Target, a helix-turn-helix transcriptional regulator from Lysobacter: MTARTTRRCALQRQTELSRLFWAAPDAALLDRRTAAAGLGYTVAWLEAVAGRGEGPSYTRIGRRIRYRKADVLAWLARHGERVTPSDEGVR

Starting antibody Fv, each chain numbered sequentially: VH: DVKLVESGGGLVKLGGSLKLSCAASGFTFSSYNMSWVRQTPEKRLELVAVIESDGSSTYYPDTVKGRFTISRDNAQNTLYLQMSSLKSEDTALYYCARLRPGLFGGMDYWGQGTTLTVSS VL: DVVMTQTPLSLPVSLGDQASISCRSSQSLQLNENSSALHWYLQKPGQSPKLLIYKASNRASGVPDRFSGSGSGTDFTLKISRVEAEDLGVYFCSQDLRWPITFGGGTKLEIK

Backbone model:
């Protein structure tokens, strides 16, 4: 196994999870990994924003964290990036 | 111009207390998350505390949790660090630092620092 | 805690040389396909740190284009294309993806 092969497998997984996110109905409950992929971010990013009280709303079902697709989309609509070429900021 | 000026450092005995201040100017203070970072005599940088722009949440590493309190007065554009139960390991140059807007953008402005020395 | 390891500890150069400083993190700092929560600071002698590069490759305001950052995941590099006297000092990398925010041990850029 090479570093190039490992990176290619990770890209395939991200693409597959993003596809699952977008194919899901708006009422679907998605795990953190799938929600992050739909947003184009890593699980680590989503965990970090959640720990800071930011990011999409989620629910706890037992030991599991679930994101409703509709809530992820609502968050994206409120926080969708309008990037000015000079700097980057997140609210 | 963004300016951060720390004050209140000094010599304190083991177990003692001290409150640091940071006067902010040149930007809308209430719009920025703020932090304290210290530089040890060995020149290593260590996070001490973070406070959100409205003061609603504070965060501490385990090394200072329960002993240090970060606070802010947005009307006076001032950041504070209340330190208690001081240990020799707390000897350092303490910087006030502004976090870039958004998350994961680093600390874009730092003050000149104020020195705390903890003696036995 | 995420451990940040910088190499070299000291980097002697002649003015006009290219300099390259490495930072490695114990965990991935990737935010998305194109960015990482890795930042570079310069502390000039007798001064406080100043932000040079944020999110691995973005120059902070006022930073000359001879400074460039690259890398992703766990391996990052800061390059200075032509070292000037004002570039001397200690360079620190830092991550803010995982609590607590941590810093590298520093790399001292000095004239040989």
């Amino acid at each position: 196994m090479t570093a190039r092969t490992t990176r290619r497998c990770a890209l395939q997984r991200q693409t597959e999870l993003s596809r699952l996110f977008w194919a899901a109905p708006d009422a679907a409950l998605l795990d953190r990994r799938t929600a992050a992929a739909g947003l184009g971010y890593t699980v680590a990013w989503l965990e970090a924003v959640a720990g800071r009280g930011e990011g999409p709303s989620y629910t706890r079902i037992g030991r599991r964290i679930r994101y409703r697709k509709a809530d992820v989309l609502a968050w994206l609509a409120r926080h969708g990036e309008r990037v000015t070429p000079s700097d980057e900021g997140v609210r | 111009d963004v300016k951060l000026v720390e004050s209140g450092g000094g010599l304190v005995k083991l177990g003692g207390s001290l409150k640091l201040s940071c006067a902010a100017s040149g930007f809308t203070f209430s719009s920025y998350n703020m932090s304290w970072v210290r530089q040890t005599p060995e020149k290593r940088l260590e996070l001490v505390a973070v406070i959100e722009s409205d003061g609603s949440s504070t965060y501490y590493p385990d090394t200072v949790k329960g002993r240090f309190t970060i606070s802010r007065d947005n009307a006076q554009n001032t950041l504070y660090l209340q330190m208690s139960s001081l240990k020799s390991e707390d000897t350092a140059l303490y910087y006030c630092a502004r976090l870039r807007p958004g998350l994961f953008g680093g600390m874009d402005y730092w003050g000149q620092g104020t020195t705390l020395t903890v003696s036995s | 805690d995420v451990v940040m390891t910088q190499t070299p500890l000291s980097l002697p150069v002649s003015l006009g040389d290219q300099a390259s400083i490495s930072c490695r993190s114990s965990q991935s700092l990737q935010l998305n396909e194109n960015s990482s929560a890795l930042h570079w600071y310069l502390q000039k002698p007798g001064q406080s740190p100043k932000l040079l590069i944020y999110k691995a490759s973005n120059r902070a305001s006022g930073v000359p284009d001879r400074f460039s950052g690259s890398g992703s995941g766990t391996d990052f590099t800061l390059k200075i294309s032509r070292v000037e006297a004002e570039d001397l000092g200690v360079y620190f990398c830092s991550q803010d993806l995982r609590w607590p925010i941590t810093f590298g041990g520093g790399t001292k850029l000095e004239i040989k």

All structures and changes in binding were computed, and none was checked by experiment.

## Variant 1

Heavy F104Y with light N32G, D96S and L97A was predicted to impair binding severely. In the starting design, heavy F104 lay among target W45, A48, V49 and R52. Light N32 touched target Y41, light L97 touched target A44, and the light D96 backbone hydrogen-bonded to target R52. The variant could not be placed reliably, and no single swap could be blamed.

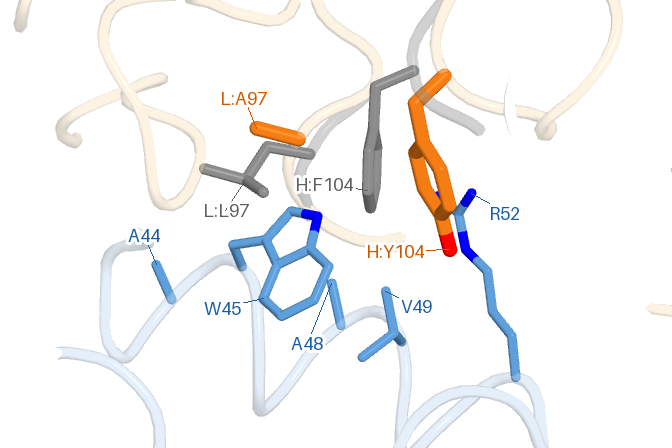
Heavy F104Y and light L97A overlaid on the earlier pose, with old side chains gray, new ones orange and target A44, W45, A48, V49 and R52 blue. Here and below, any dashes link polar atoms that lie close in one sampled model; the text goes by what most predictions agree on, which may be fewer bonds.

## Variant 2

With heavy N33F and L103I plus light Q30A and I101V, predicted affinity fell steeply. Heavy L103 had rested against target V49 and E54, and light Q30 against target T42; the other positions had no lasting contact. Reshaping that packing may have hurt, but the new binding mode was uncertain.

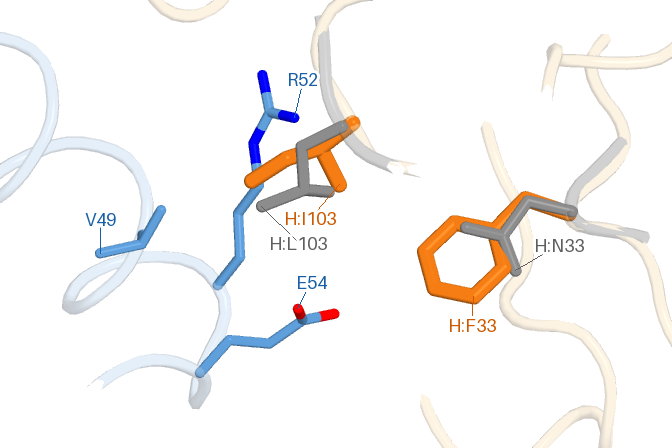
Heavy L103I and N33F on the earlier pose, with target V49, R52 and E54.

## Variant 3

Combining heavy S57G and L103W with light Q30L and R98Y lowered predicted affinity. Tyrosine could not keep the salt bridge from light R98 to target E47, and tryptophan may have crowded target V49 and E54. No dependable pose emerged to test either idea.

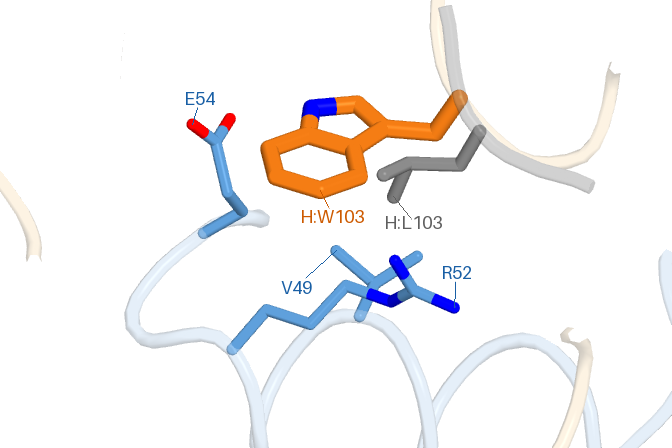
Heavy L103W beside target V49, R52 and E54.

## Variant 4

Light L31I alone was predicted to impair binding. The leucine had leaned on target W45 while its backbone hydrogen-bonded to target T42. Isoleucine branches closer to the backbone and might have strained that arrangement in this design, though its placement was unresolved.

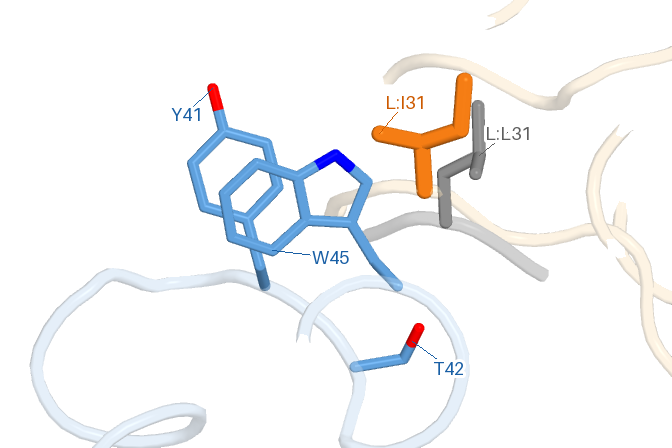
Light L31I beside target Y41, T42 and W45.

## Variant 5

Light Y54N and L97F sent predicted affinity sharply down. Light Y54, a framework residue, had hydrogen-bonded to target D87, and light L97 had met target A44. Asparagine may have been too short, or phenylalanine too bulky; the model settled on no clear complex.

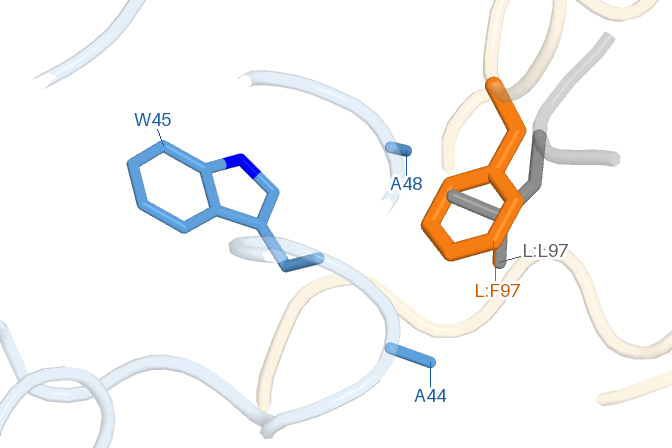
Light L97F beside target A44, W45 and A48.

## Variant 6

Heavy G102T and L103I, together with light Q30A and L38V, were predicted to impair binding. Of the original residues, only heavy L103 and light Q30 had steadily touched the target. Their swaps, shared with variant 2, were plausible causes, but the geometry remained doubtful.

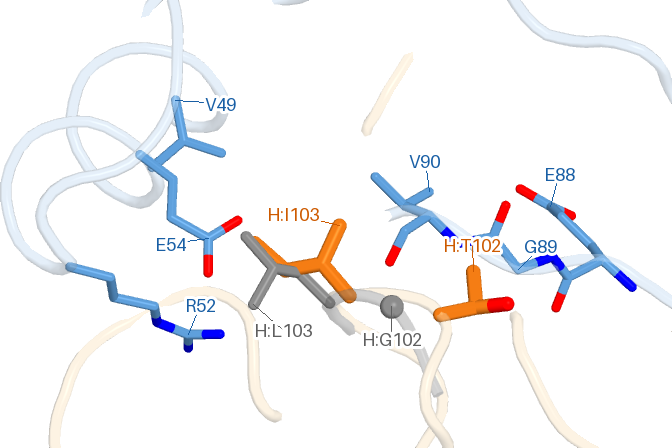
Heavy L103I and G102T on the earlier pose, with target V49, R52, E54 and E88.

## Variant 7

Heavy L103A by itself brought a large fall in predicted affinity. Alanine probably could not reach target V49 and E54 as leucine had. Although no trustworthy pose resulted, this isolated swap suggested that the leucine's nonpolar bulk helped anchor CDR-H3.

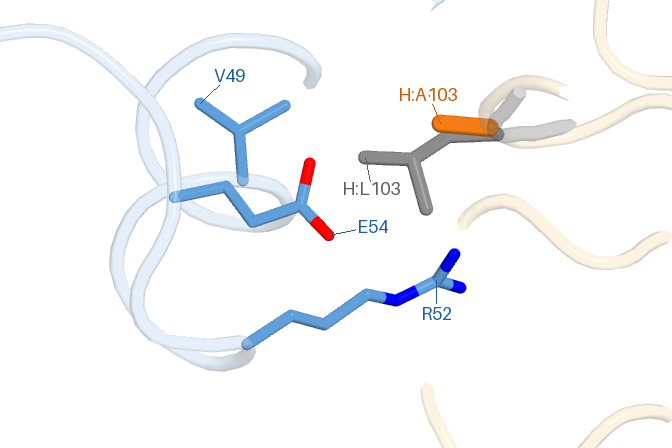
Heavy L103A on the earlier pose, with target V49, R52 and E54.

## Variant 8

Light W99D was predicted to improve binding, and this variant replaced the starting design as the incumbent. The tryptophan had made no stable contact, whereas aspartate formed a salt bridge with target R52. The light L97 backbone also gained a hydrogen bond to that arginine. An unused CDR-L3 position apparently now supplied a complementary charge.

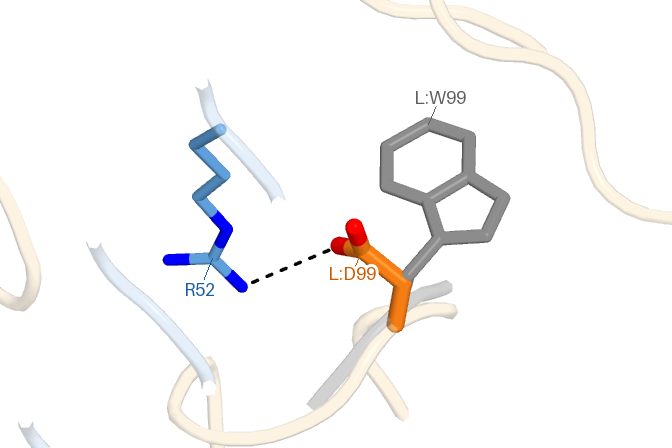
Light W99D beside target R52.

## Variant 9

After heavy F104L and light L97R, predicted affinity fell far below the incumbent's. Heavy F104 had covered target W45, A48 and V49, and light L97 had touched target A44. A smaller side chain and a new charge may have suited this nonpolar patch poorly, but the variant lacked a credible pose.

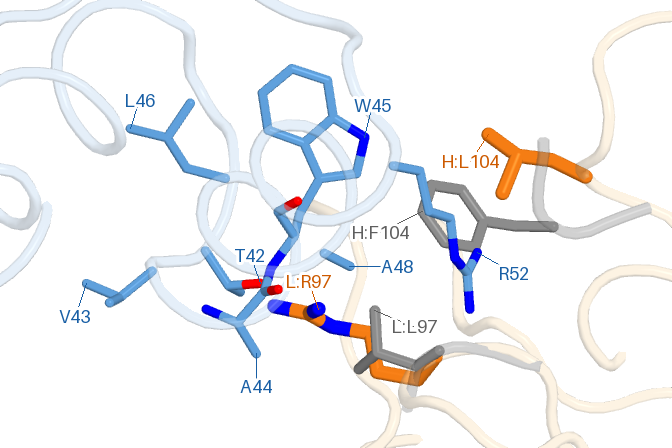
Heavy F104L and light L97R on the earlier pose, with target A44, W45, A48 and R52.

## Variant 10

Light L31I, now alongside light D99, was predicted to impair binding greatly. Leucine had still contacted target W45 and paired with the target T42 backbone. As in variant 4, isoleucine could not be positioned with confidence, so contacts did not explain the size of the loss.

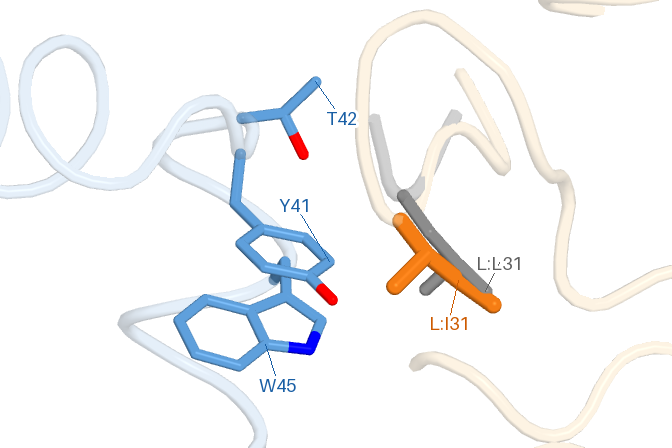
Light L31I on the earlier pose, with target Y41, T42 and W45.

## Variant 11

Pairing heavy L103Y with light N32S reduced predicted affinity. The tyrosine lay against target R52 and E54 and hydrogen-bonded to the latter, but gave up leucine's contact with target V49. Light L97 lost its backbone bond to target R52, while light S32 stayed against target Y41. The new polar contact perhaps failed to repay those losses.

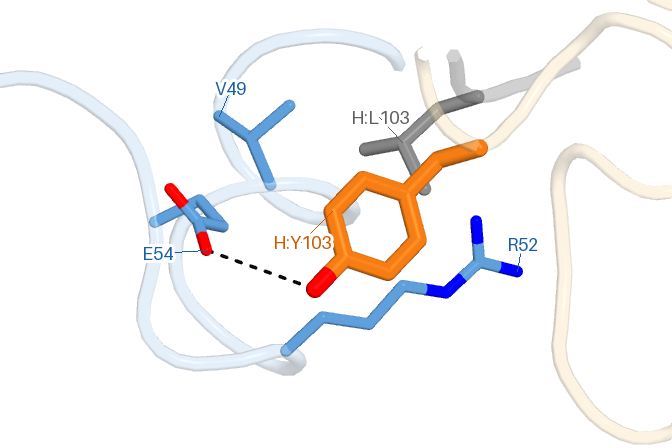
Heavy L103Y beside target V49, R52 and E54.

## Variant 12

With light D99V, predicted affinity fell. The pose was uncertain, but valine could not replace aspartate's salt bridge to target R52. That both valine and tryptophan trailed aspartate suggested that negative charge mattered here.

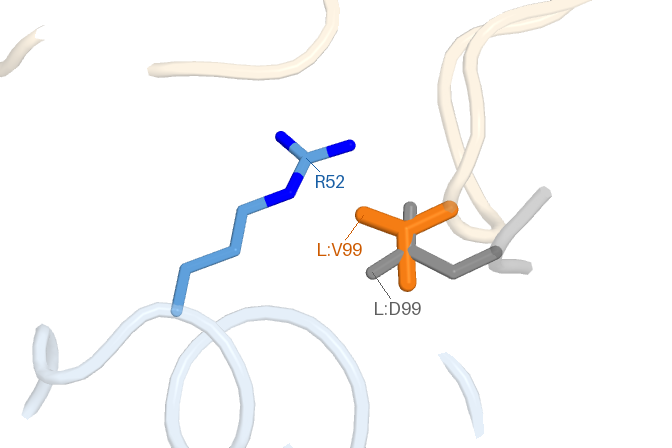
Light D99V beside target R52.

## Variant 13

Light L97W and the reversion light D99W were predicted to impair binding heavily. They removed the salt bridge to target R52 and put a large ring where leucine had met target A44. Either could have contributed, and no reliable structure distinguished them.

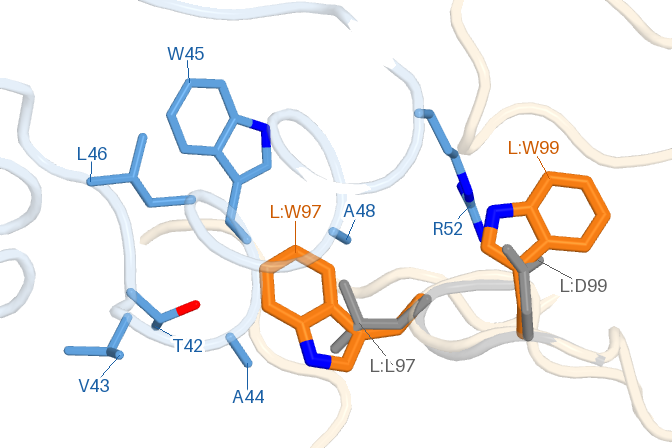
Light L97W and D99W on the earlier pose, with target A44, W45, A48 and R52.

## Variant 14

Heavy E52K with light L31I raised predicted affinity, and both swaps entered the incumbent. Heavy E52 had sat near the like-charged target E54; lysine formed a salt bridge there and hydrogen-bonded to the target R52 backbone. Light I31 kept target T42 and W45 and added Y41. Heavy F104 regained contact with target R52, while light L97 lost its bond to it.

Since light L31I alone had hurt the same incumbent in variant 10, the charge reversal was the likely source of the gain.

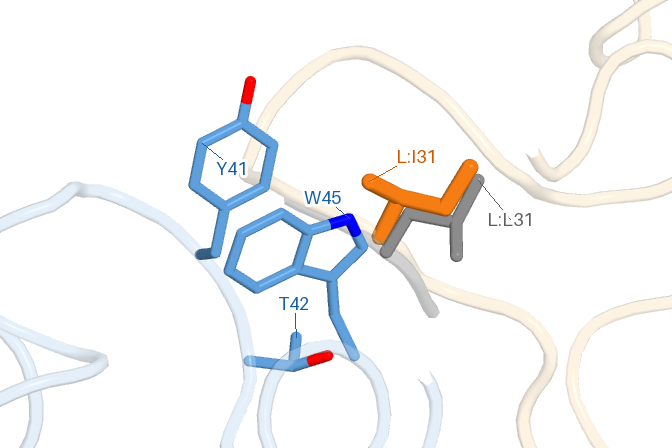
Light L31I beside target Y41, T42 and W45.

## Variant 15

Heavy G102T and F104M with light N32S and E33L were predicted to improve binding, and all were carried forward. Heavy T102 hydrogen-bonded to target E88, where glycine had held no contact, and heavy N33 gained a hydrogen bond to target E54. Heavy M104 kept target W45, A48 and R52 but not V49. Light S32 still met target Y41, and light L33, like the glutamate, only grazed target G40.

Meanwhile, heavy K52 lost its salt bridge and its bond to target R52, and light I31 left target Y41. The new hydrogen bonds may have outweighed this, but no swap was isolated.

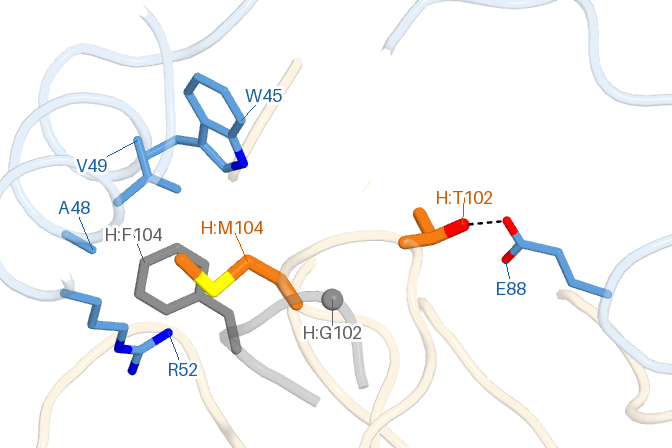
Heavy F104M and G102T beside target W45, A48, V49, R52 and E88.

## Variant 16

Light R98Y left predicted affinity about level, and the incumbent stood. Arginine's salt bridge with target E47 gave way to a tyrosine that merely brushed target A44 and R52. The bridge thus seemed dispensable in this background.

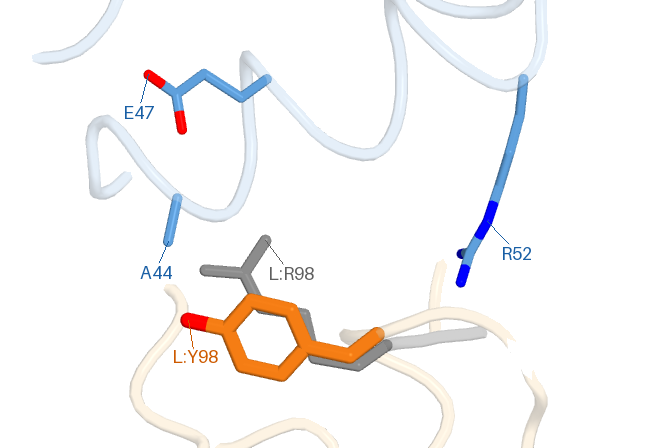
Light R98Y beside target A44, E47 and R52.

## Variant 17

Light Q30Y made little difference to predicted binding and was not kept. Tyrosine preserved the backbone hydrogen bond to target T42 but traded packing there for packing and a hydrogen bond with target R7, which the light L33 backbone also bonded. The added contacts brought no evident advantage.

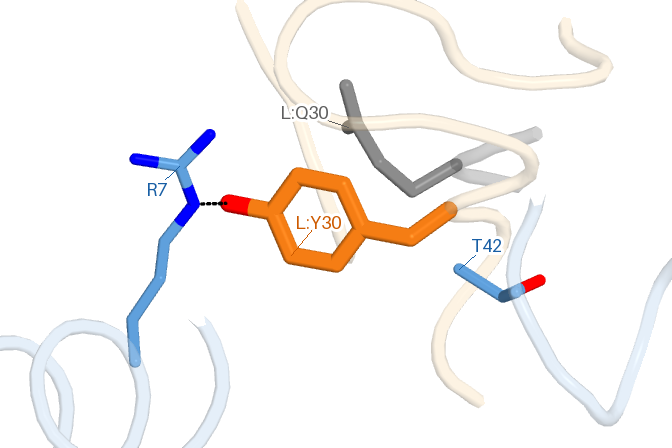
Light Q30Y beside target R7 and T42.

## Final design

Variant 15 was the best overall, with predicted affinity far above the start and a moderately confident interface. It carried heavy E52K, G102T and F104M, and light L31I, N32S, E33L and W99D.

Final sequence: VH: DVKLVESGGGLVKLGGSLKLSCAASGFTFSSYNMSWVRQTPEKRLELVAVIKSDGSSTYYPDTVKGRFTISRDNAQNTLYLQMSSLKSEDTALYYCARLRPTLMGGMDYWGQGTTLTVSS VL: DVVMTQTPLSLPVSLGDQASISCRSSQSLQISLNSSALHWYLQKPGQSPKLLIYKASNRASGVPDRFSGSGSGTDFTLKISRVEAEDLGVYFCSQDLRDPITFGGGTKLEIK

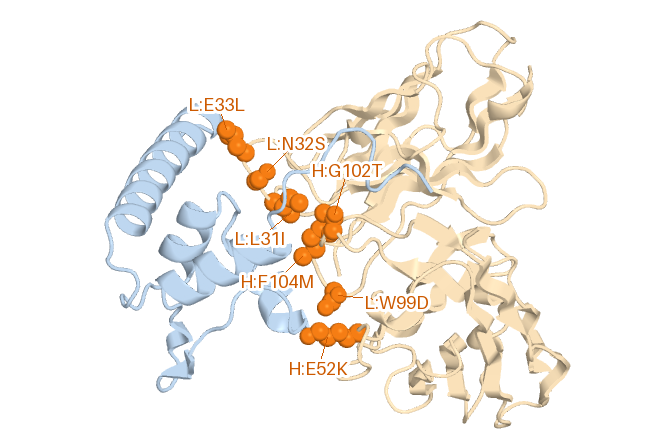
The final complex, with the target pale blue, the binder pale orange and side chains changed from the start as orange spheres.

## What the target wanted

The predictions favored an acid at light 99 facing target R52. Near target E54, they favored lysine over glutamate at heavy 52, perhaps mainly by relieving repulsion, since the lysine ended up bonded to the target G53 backbone. Small polar side chains at heavy 33 and 102 supplied hydrogen bonds to target E54 and E88.

Along the target helix bearing A44, W45, A48 and V49, the favored side chains were nonpolar: leucine at heavy 103 and light 97, and methionine or phenylalanine at heavy 104. Light 30 and 31 held target T42 through their backbones, with an aliphatic side chain at light 31 against target W45.

The predictions argued against shrinking heavy 103 to alanine, making light 99 nonpolar, or introducing light L31I without heavy E52K. Other replacements at heavy 103 and light 97 also accompanied predicted losses, though only in combinations, so those warnings were less certain.